Nanobody replacements against a MarR family transcriptional regulator

Target, a MarR family transcriptional regulator: MSTTGATGRPSGSTAEQQTGRAPDERPVGYWLKLVDRLIDQSFDDVFHRTGLTRRHWQVLNMIRDGVGDATTVDSVLSPFTAVGGSGPAGQAAGVSAEIADLQARGWVTQVGARWEVTVAGQHAYHDLLDAVSVSREQLAEGISREQYEQTIATLEQMARNLGWSPGR

Starting nanobody binder, numbered sequentially along the chain: QLQLVESGGGLVQAGGSMRLSCAASGFTFVRAIGWHRQAPGKQRELVAKIEGGSTNYDDSVKGRFTISRDNTKNTVYLQMNSLKVEDTAVYYCAAKDGLFVIFVTYWGQGTQVTVSS

The two are predicted to dock like this:
Amino acid sequence: MSTTGATGRPSGSTAEQQTGRAPDERPVGYWLKLVDRLIDQSFDDVFHRTGLTRRHWQVLNMIRDGVGDATTVDSVLSPFTAVGGSGPAGQAAGVSAEIADLQARGWVTQVGARWEVTVAGQHAYHDLLDAVSVSREQLAEGISREQYEQTIATLEQMARNLGWSPGR
Amino acid sequence: QLQLVESGGGLVQAGGSMRLSCAASGFTFVRAIGWHRQAPGKQRELVAKIEGGSTNYDDSVKGRFTISRDNTKNTVYLQMNSLKVEDTAVYYCAAKDGLFVIFVTYWGQGTQVTVSS
């Protein structure tokens, strides 16, 4: 960033720059926080009346996909559950409250050491997925597969450069 | 809305070949797409996937199965050669959507593959 607005003469005085299509100078961190917050708002809009949260949705998806061990679910979600912090309760604050709520709704049940989605849970999942899919289509509008793939590859490389690695 | 429809399953003799197809619609944001299978009494397992242009295969099918994608037809294929009786299973097409913090997996209804000796 070579200038901070102390340039003294805004280039906006020339007509050639009024189109507003110059590259946005905001850093990647700004965009990451903004898009993540807007995705959260989309979940809140969908789930508000049910008392569900983004974490409930995440846990339900992982159990539905066959990741039924609570320890494994906690491990996969740990990058996104920063509220756990360090300290003894950090790892113990995993997804047990979400699983208990899903069980109380009758959507998941424990089979041996693993959680599984019930028939009622499958029906509820499909209703929630239909509602979430509207936001998915809105987010995807105007974005090609190539643009999406390049974006993900770039973000993944940034995460690796900062010390992240795929889960075990 | 993403929809996955499998076809191409059926009965085949051991040593034979079969090609499965998965027609995808509404398919824009896909982190990974591929095939899983579930034999009676067993857990569903990954067979082959395409993720970010790379392919990955379960060790039991390497060299015998080939996954490919036709972007012009939004179709993913599984070419299965040198089939064995233990390949008998319901084969599911699966796609993982990367729009959310955790992937959402869309599953097809499955197609039966039966390998007779």

The structures and the effect of each replacement are inferred from computer predictions, not measured.

Step 1. What happens when the binder changes from tyrosine 106 to proline, in its CDR3 loop?

Prediction: The replacement is expected to hurt, so the starting design stays. Neither version has a reliable placement on the target, leaving no contacts to explain the difference.

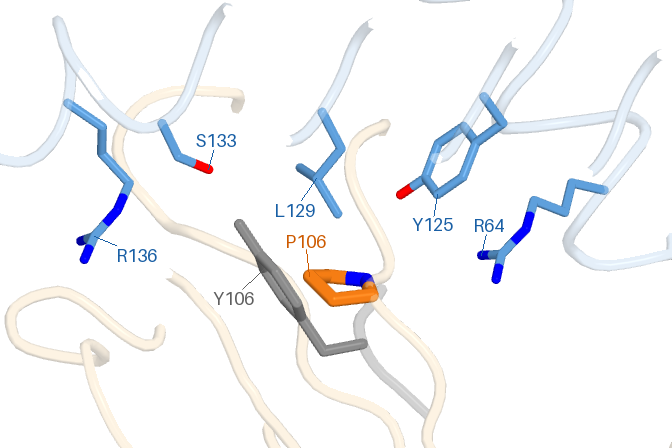
Tyrosine 106 to proline, with the old side chain gray, the new one orange, and target residues including Arg64, Tyr125 and Leu129 blue. Dashes in these pictures mark polar contacts in a single prediction; the description keeps to bonds found in a majority of the models.

Step 2. What follows from phenylalanine 27 to glutamine in CDR1, together with phenylalanine 103 to tyrosine in CDR3?

Prediction: The pair is predicted to stabilize the complex and is carried forward. The binder now takes a defined position, with Gln27 grazing target Arg136 and Tyr103 grazing target Asn61. More polar side chains may suit these polar neighbors, though this step cannot divide the credit.

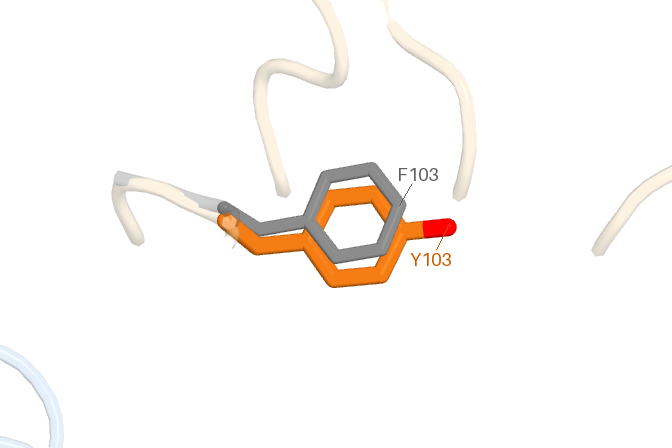
Phenylalanine 103 to tyrosine, with no target residue near enough to show.

Step 3. How does leucine 99 to valine, in CDR3, compare with the best design so far?

Prediction: It is probably a loss, and leucine stays. Leu99 rests against target Arg136, Leu139 and Tyr148, whereas the shorter valine misses Tyr148. Binder Phe29 also loses target Ser144 and Arg145, and binder Val101 loses target Arg54. Leucine's reach may help seat both loops.

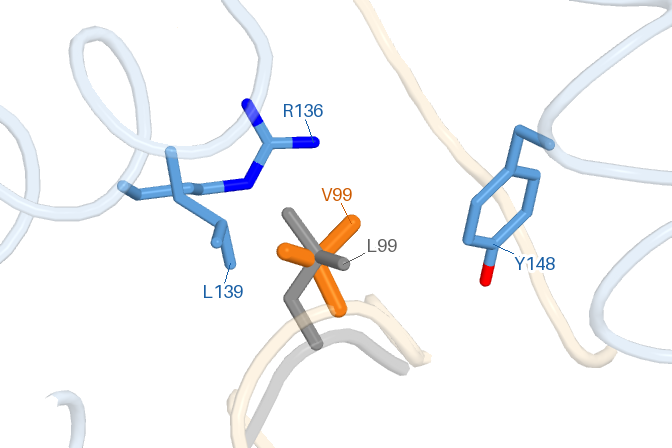
Leucine 99 to valine, beside target Arg136, Leu139 and Tyr148.

Step 4. What about leucine 99 to glutamate with isoleucine 102 to histidine, both in CDR3?

Prediction: This variant is expected to be a far weaker binder and is dropped. Beforehand, Leu99 lies against target Arg136, Leu139 and Tyr148, and Ile102 against target Gln58; afterward, the binder cannot be placed reliably. Burying polar groups where hydrocarbon sat may be costly at either position.

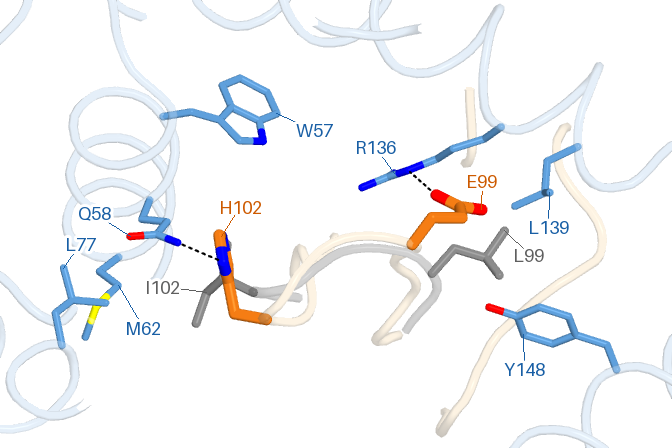
Leucine 99 to glutamate and isoleucine 102 to histidine, with target residues including Gln58, Arg136, Leu139 and Tyr148.

Step 5. What is the effect of glutamine 27 to phenylalanine, with binder Tyr103 left in place?

Prediction: The reversal is predicted to destabilize the complex, so Gln27 stays. Its light touch on target Arg136 gives way to no consistent contact. Binder Gln1 also loses its hydrogen bond to target Asp130, and binder Phe29 leaves target Ser144. Glutamine thus appears to contribute on its own, perhaps by positioning its neighbors.

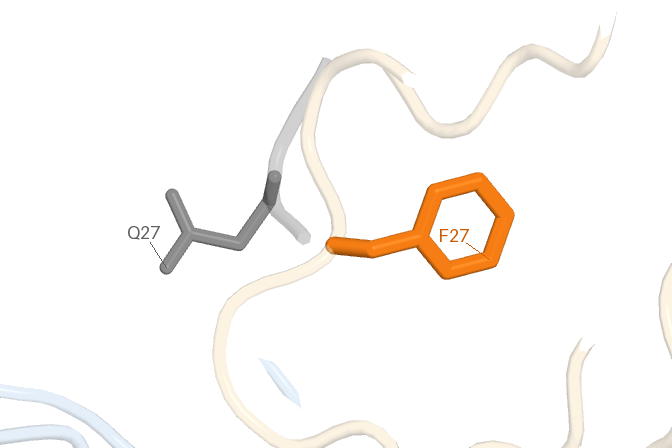
Glutamine 27 to phenylalanine, with the old binder overlaid on the new pose and no target residue near enough to show.

Step 6. How does the binder fare with aspartate 97 to tyrosine and valine 104 to lysine in CDR3?

Prediction: There is a large predicted loss, and neither is kept. Asp97 forms a salt bridge with target Arg136, and Val104 nestles against target Trp57 and Leu129, while the variant has no dependable binding position. Removing the charge pair or bringing a charge to a hydrophobic patch could each be responsible.

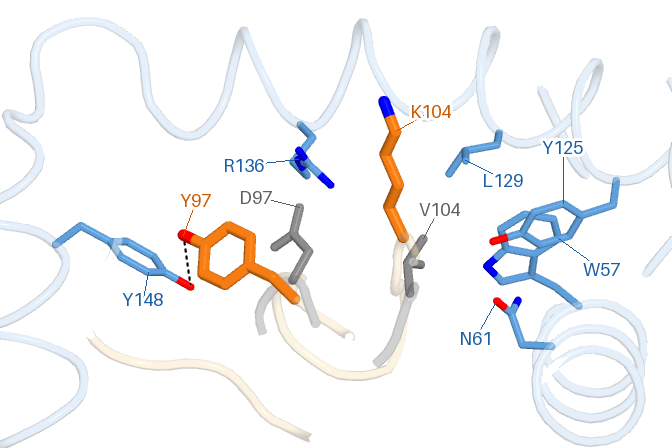
Aspartate 97 to tyrosine and valine 104 to lysine, with target residues including Trp57, Leu129 and Arg136.

Step 7. What do glycine 98 to proline and threonine 105 to serine do in the same loop?

Prediction: Together they are expected to hurt greatly and are set aside. Gly98 brushes target Tyr148, while Thr105 makes a backbone hydrogen bond to target Arg64 and another hydrogen bond to target Asp65. The variant's placement is uncertain. Serine keeps a hydroxyl, so proline's restricted backbone is a plausible cause, but it is not tested alone.

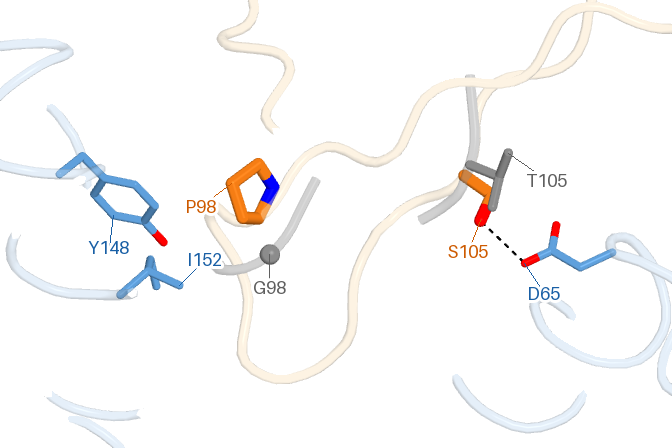
Glycine 98 to proline and threonine 105 to serine, with target Asp65, Tyr148 and Ile152.

Step 8. What comes of reversing a CDR1 charge, arginine 31 to aspartate?

Prediction: A stronger binder is expected, and this becomes the best design so far. Arg31 lies against target Ile152 and forms a salt bridge with target Glu156. Asp31 instead sits against target Tyr148 and hydrogen bonds to it, while binder Phe29 gains a backbone hydrogen bond to target Arg136. The shorter side chain may let CDR1 settle in a way that outweighs the lost salt bridge.

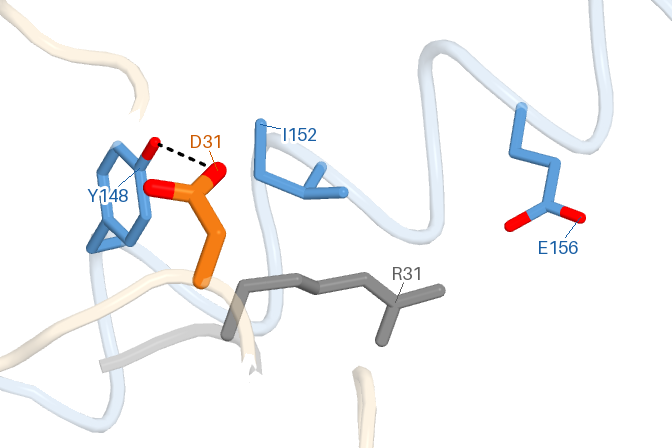
Arginine 31 to aspartate, near target Tyr148, Ile152 and Glu156.

Step 9. How does the complex respond to phenylalanine 29 to tryptophan in CDR1 and tyrosine 106 to lysine in CDR3?

Prediction: The pair is predicted to destabilize it greatly and is dropped. Trp29 keeps phenylalanine's contacts with target Arg136, Ala140, Ile143, Ser144, Arg145 and Tyr148, adding a hydrogen bond to the Ile143 backbone. Lys106 loses tyrosine's faint contact with target Leu129, and binder Phe100 leaves target Phe43. These modest changes do not explain so large a loss.

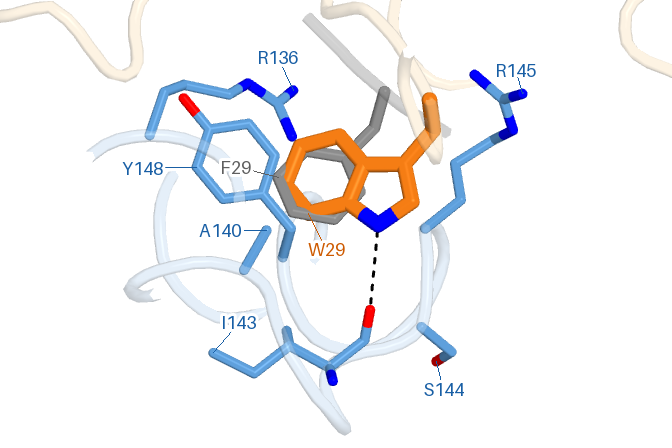
Phenylalanine 29 to tryptophan, among target residues including Ala140, Ile143, Arg145 and Tyr148.

Step 10. What does phenylalanine 29 to glycine do by itself?

Prediction: The predicted loss is large, and Phe29 stays. Glycine keeps the backbone hydrogen bond to target Arg136 but none of the ring's packing. The binder shifts: its Thr28 meets target Arg136, Ser144 and Arg145, while its Asp31, Phe100 and Val101 lose packing against target Tyr148, Arg136 and Phe43, respectively. The ring appears to anchor the wider interface.

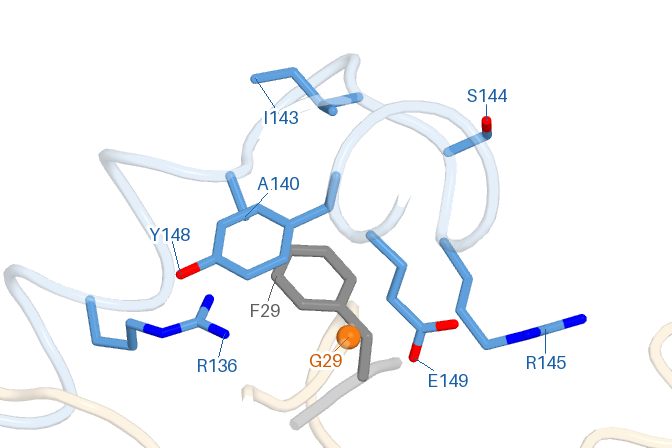
Phenylalanine 29 to glycine, with target residues including Arg136, Ser144, Arg145 and Tyr148.

Step 11. What results from glutamine 27 to tryptophan in CDR1 with valine 101 to phenylalanine in CDR3?

Prediction: A much weaker binder is expected, so neither is kept. Trp27 loses glutamine's contact with target Arg136. Phe101 retains target Ile39 and Arg54 and gains a backbone hydrogen bond to target Gln58, but loses target Phe43. Binder Asp97 and Tyr106 gain packing against target Arg136 and Leu129, respectively, yet either bulky ring may fit too poorly for that to compensate.

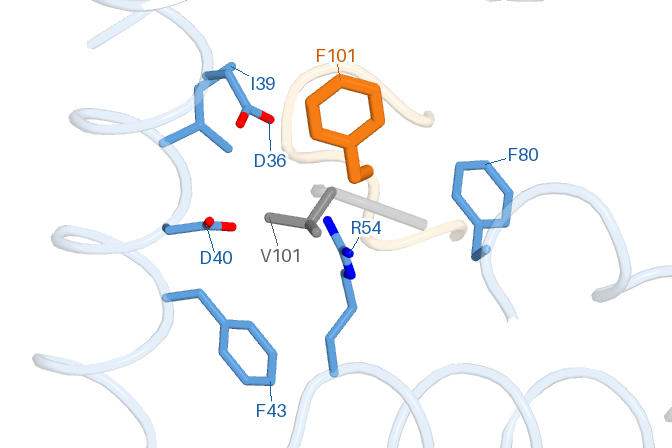
Valine 101 to phenylalanine, with target residues including Ile39, Phe43 and Arg54.

Step 12. How do phenylalanine 29 to valine and aspartate 31 to methionine work out in CDR1?

Prediction: They are expected to hurt, leaving the best design so far unchanged. Val29 keeps the backbone bond to target Arg136, but of the ring's partners it reaches only Tyr148. Met31 merely skims that target tyrosine, without aspartate's hydrogen bond. Either loss could matter.

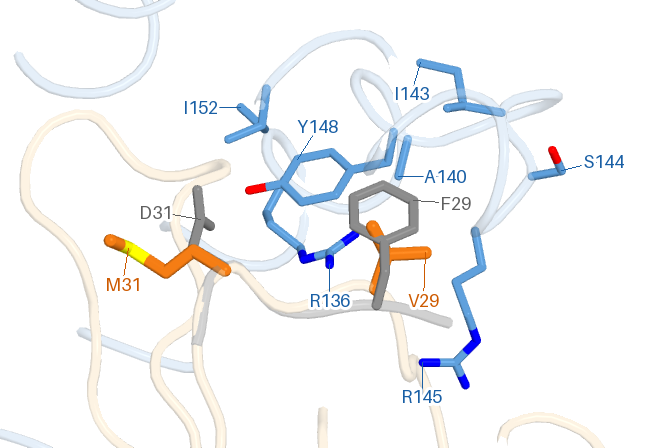
Phenylalanine 29 to valine and aspartate 31 to methionine, with target residues including Arg136, Ile143 and Tyr148.

Step 13. What about phenylalanine 29 to leucine with aspartate 31 to glutamate?

Prediction: This pair is a predicted loss and is not kept. Leu29 holds on to target Arg136, Ile143, Arg145 and Tyr148 but misses Ala140 and Ser144. Glu31 only brushes target Tyr148 and Ile152, and the hydrogen bond is gone. Since hydrophobicity and charge are preserved, shape and length seem to matter.

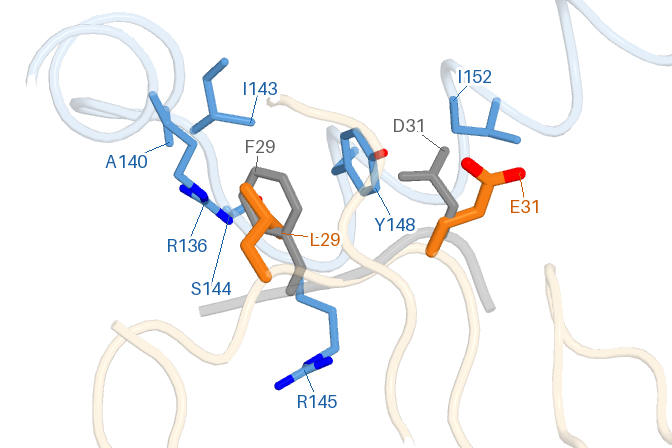
Phenylalanine 29 to leucine and aspartate 31 to glutamate, with target residues including Ala140, Tyr148 and Ile152.

Step 14. What follows from valine 30 to phenylalanine in CDR1 and valine 101 to glycine in CDR3?

Prediction: The pair is expected to help, and both are carried forward. Position 30 has no lasting target contact either way. Gly101 trades valine's packing against target Ile39, Phe43 and Arg54 for a backbone hydrogen bond to Arg54. Binder Phe100 gains target Ile39, Ser42 and Ser135, although binder Phe29 loses target Ser144. Glycine may make room for the neighboring ring, but neither replacement is tested alone.

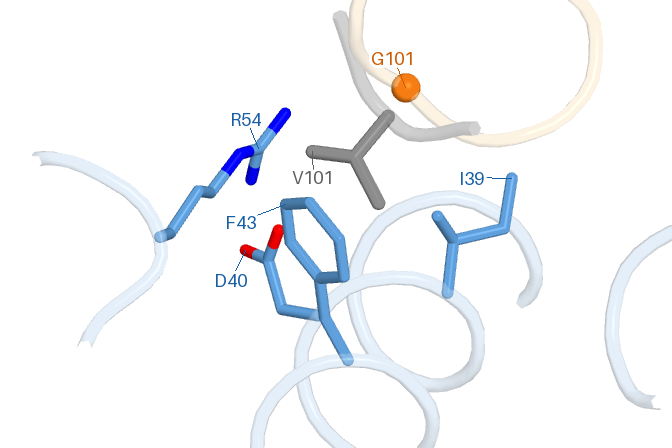
Valine 101 to glycine, beside target Ile39, Asp40, Phe43 and Arg54.

Step 15. What is the effect of phenylalanine 30 to tyrosine in CDR1 with leucine 99 to glutamine in CDR3?

Prediction: They are predicted to destabilize the complex severely and are dropped. Tyr30 gains a slight contact with target Arg145. Gln99 keeps target Tyr148 but loses Arg136, Leu139 and Ala140, while binder Phe100 picks up target Leu139, Ala140 and Tyr148. Binder Gln27 and Phe29 lose their hold on target Arg136, and Phe29 also leaves target Ile143. A polar amide may suit leucine's largely hydrophobic site poorly, unsettling both loops.

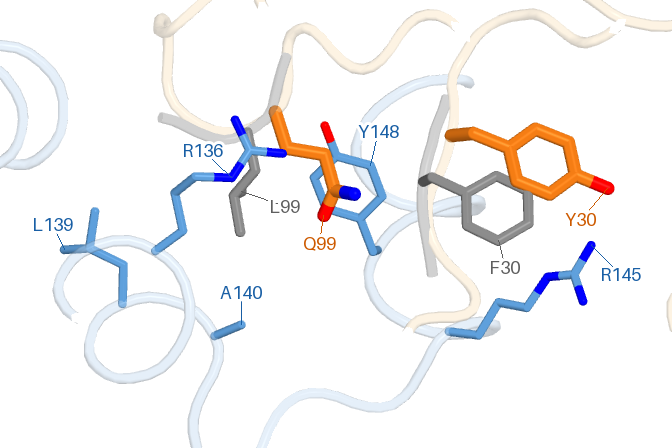
Phenylalanine 30 to tyrosine and leucine 99 to glutamine, with target residues including Leu139, Arg145 and Tyr148.

Step 16. How does the binder fare with phenylalanine 29 to proline?

Prediction: It is expected to be far weaker, so Phe29 stays. Phenylalanine contacts target Ala140, Ile143, Arg145 and Tyr148 and makes a backbone hydrogen bond to target Arg136; with proline, no trustworthy arrangement emerges. Proline lacks both the aromatic ring and a backbone amide hydrogen, so it may disrupt both interactions.

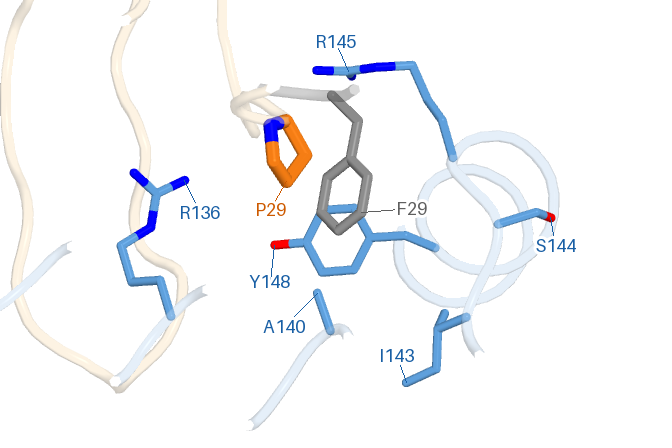
Phenylalanine 29 to proline, with target residues including Arg136, Ala140, Ile143 and Tyr148.

Step 17. What if phenylalanine 29 to proline comes with glycine 101 to proline in CDR3?

Prediction: The predicted loss is again large, and neither is kept. Pro29 retains only target Tyr148, and Pro101 touches target Phe43 in place of the backbone bond to target Arg54. Binder Leu99 loses target Leu139. New contacts from binder Gln1, Gln43 and Thr105 to target Ser133, Arg114 and Asp65, respectively, apparently cannot make up for the missing ring and backbone bonds.

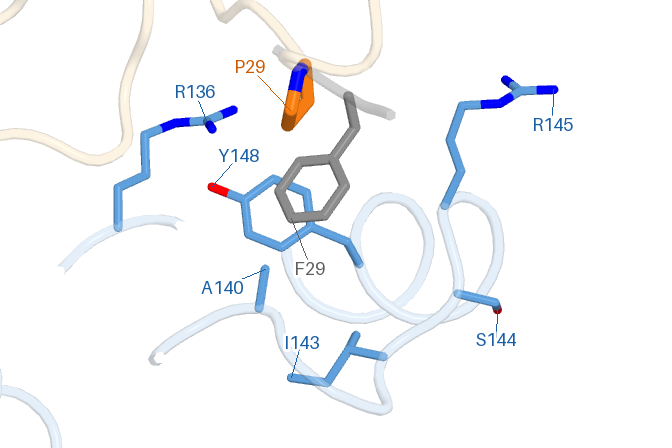
Phenylalanine 29 to proline, near target residues including Arg136, Arg145 and Tyr148.

The best design overall comes from step 14 and is expected to be a far stronger binder than the start, with a confidently modelled interface. It carries Gln27, Phe30, Asp31, Gly101 and Tyr103.

Final sequence: QLQLVESGGGLVQAGGSMRLSCAASGQTFFDAIGWHRQAPGKQRELVAKIEGGSTNYDDSVKGRFTISRDNTKNTVYLQMNSLKVEDTAVYYCAAKDGLFGIYVTYWGQGTQVTVSS

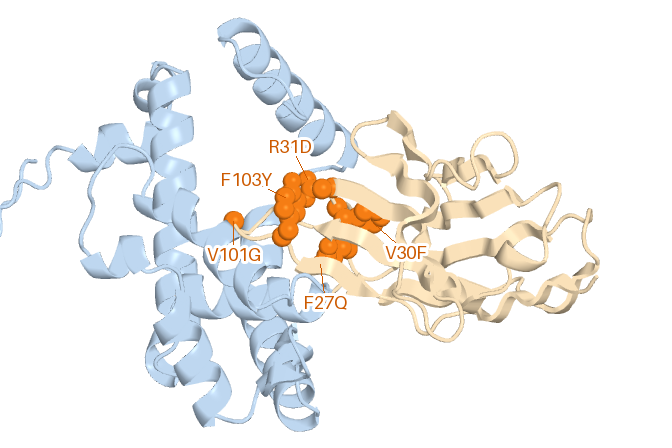
The whole final complex, with the target pale blue, the binder pale orange and side chains that differ from the start as orange spheres.

The predictions favor a binder anchored by hydrophobic side chains in CDR1 and CDR3. Binder Phe29 fits against target Ala140, Ile143, Arg145 and Tyr148, and every variant that replaces it fares worse. Binder Leu99 covers target Arg136, Leu139, Ala140 and Tyr148, where leucine's length is probably preferred to valine's. Binder Phe100 spans the target helices bearing Phe43 and Val132, and binder Ile102 meets target Phe43, Arg54, Trp57 and Gln58.

Around these, the predictions favor well-placed polar groups: binder Gln27 and the acidic Asp97 at target Arg136, the short Asp31 at target Tyr148, Thr105 at target Arg64 and Asp65, and framework Gln1 at target Asp130. Binder Gly101, bonded through its backbone to target Arg54, is favored in company with Phe30. The clearest things to avoid are glycine or proline at binder position 29, followed by phenylalanine at 27. Polar residues at 99, 102 or 104, loss of the charge at 97, and proline at 98 or 101 also look unfavorable, though that evidence comes only from paired replacements.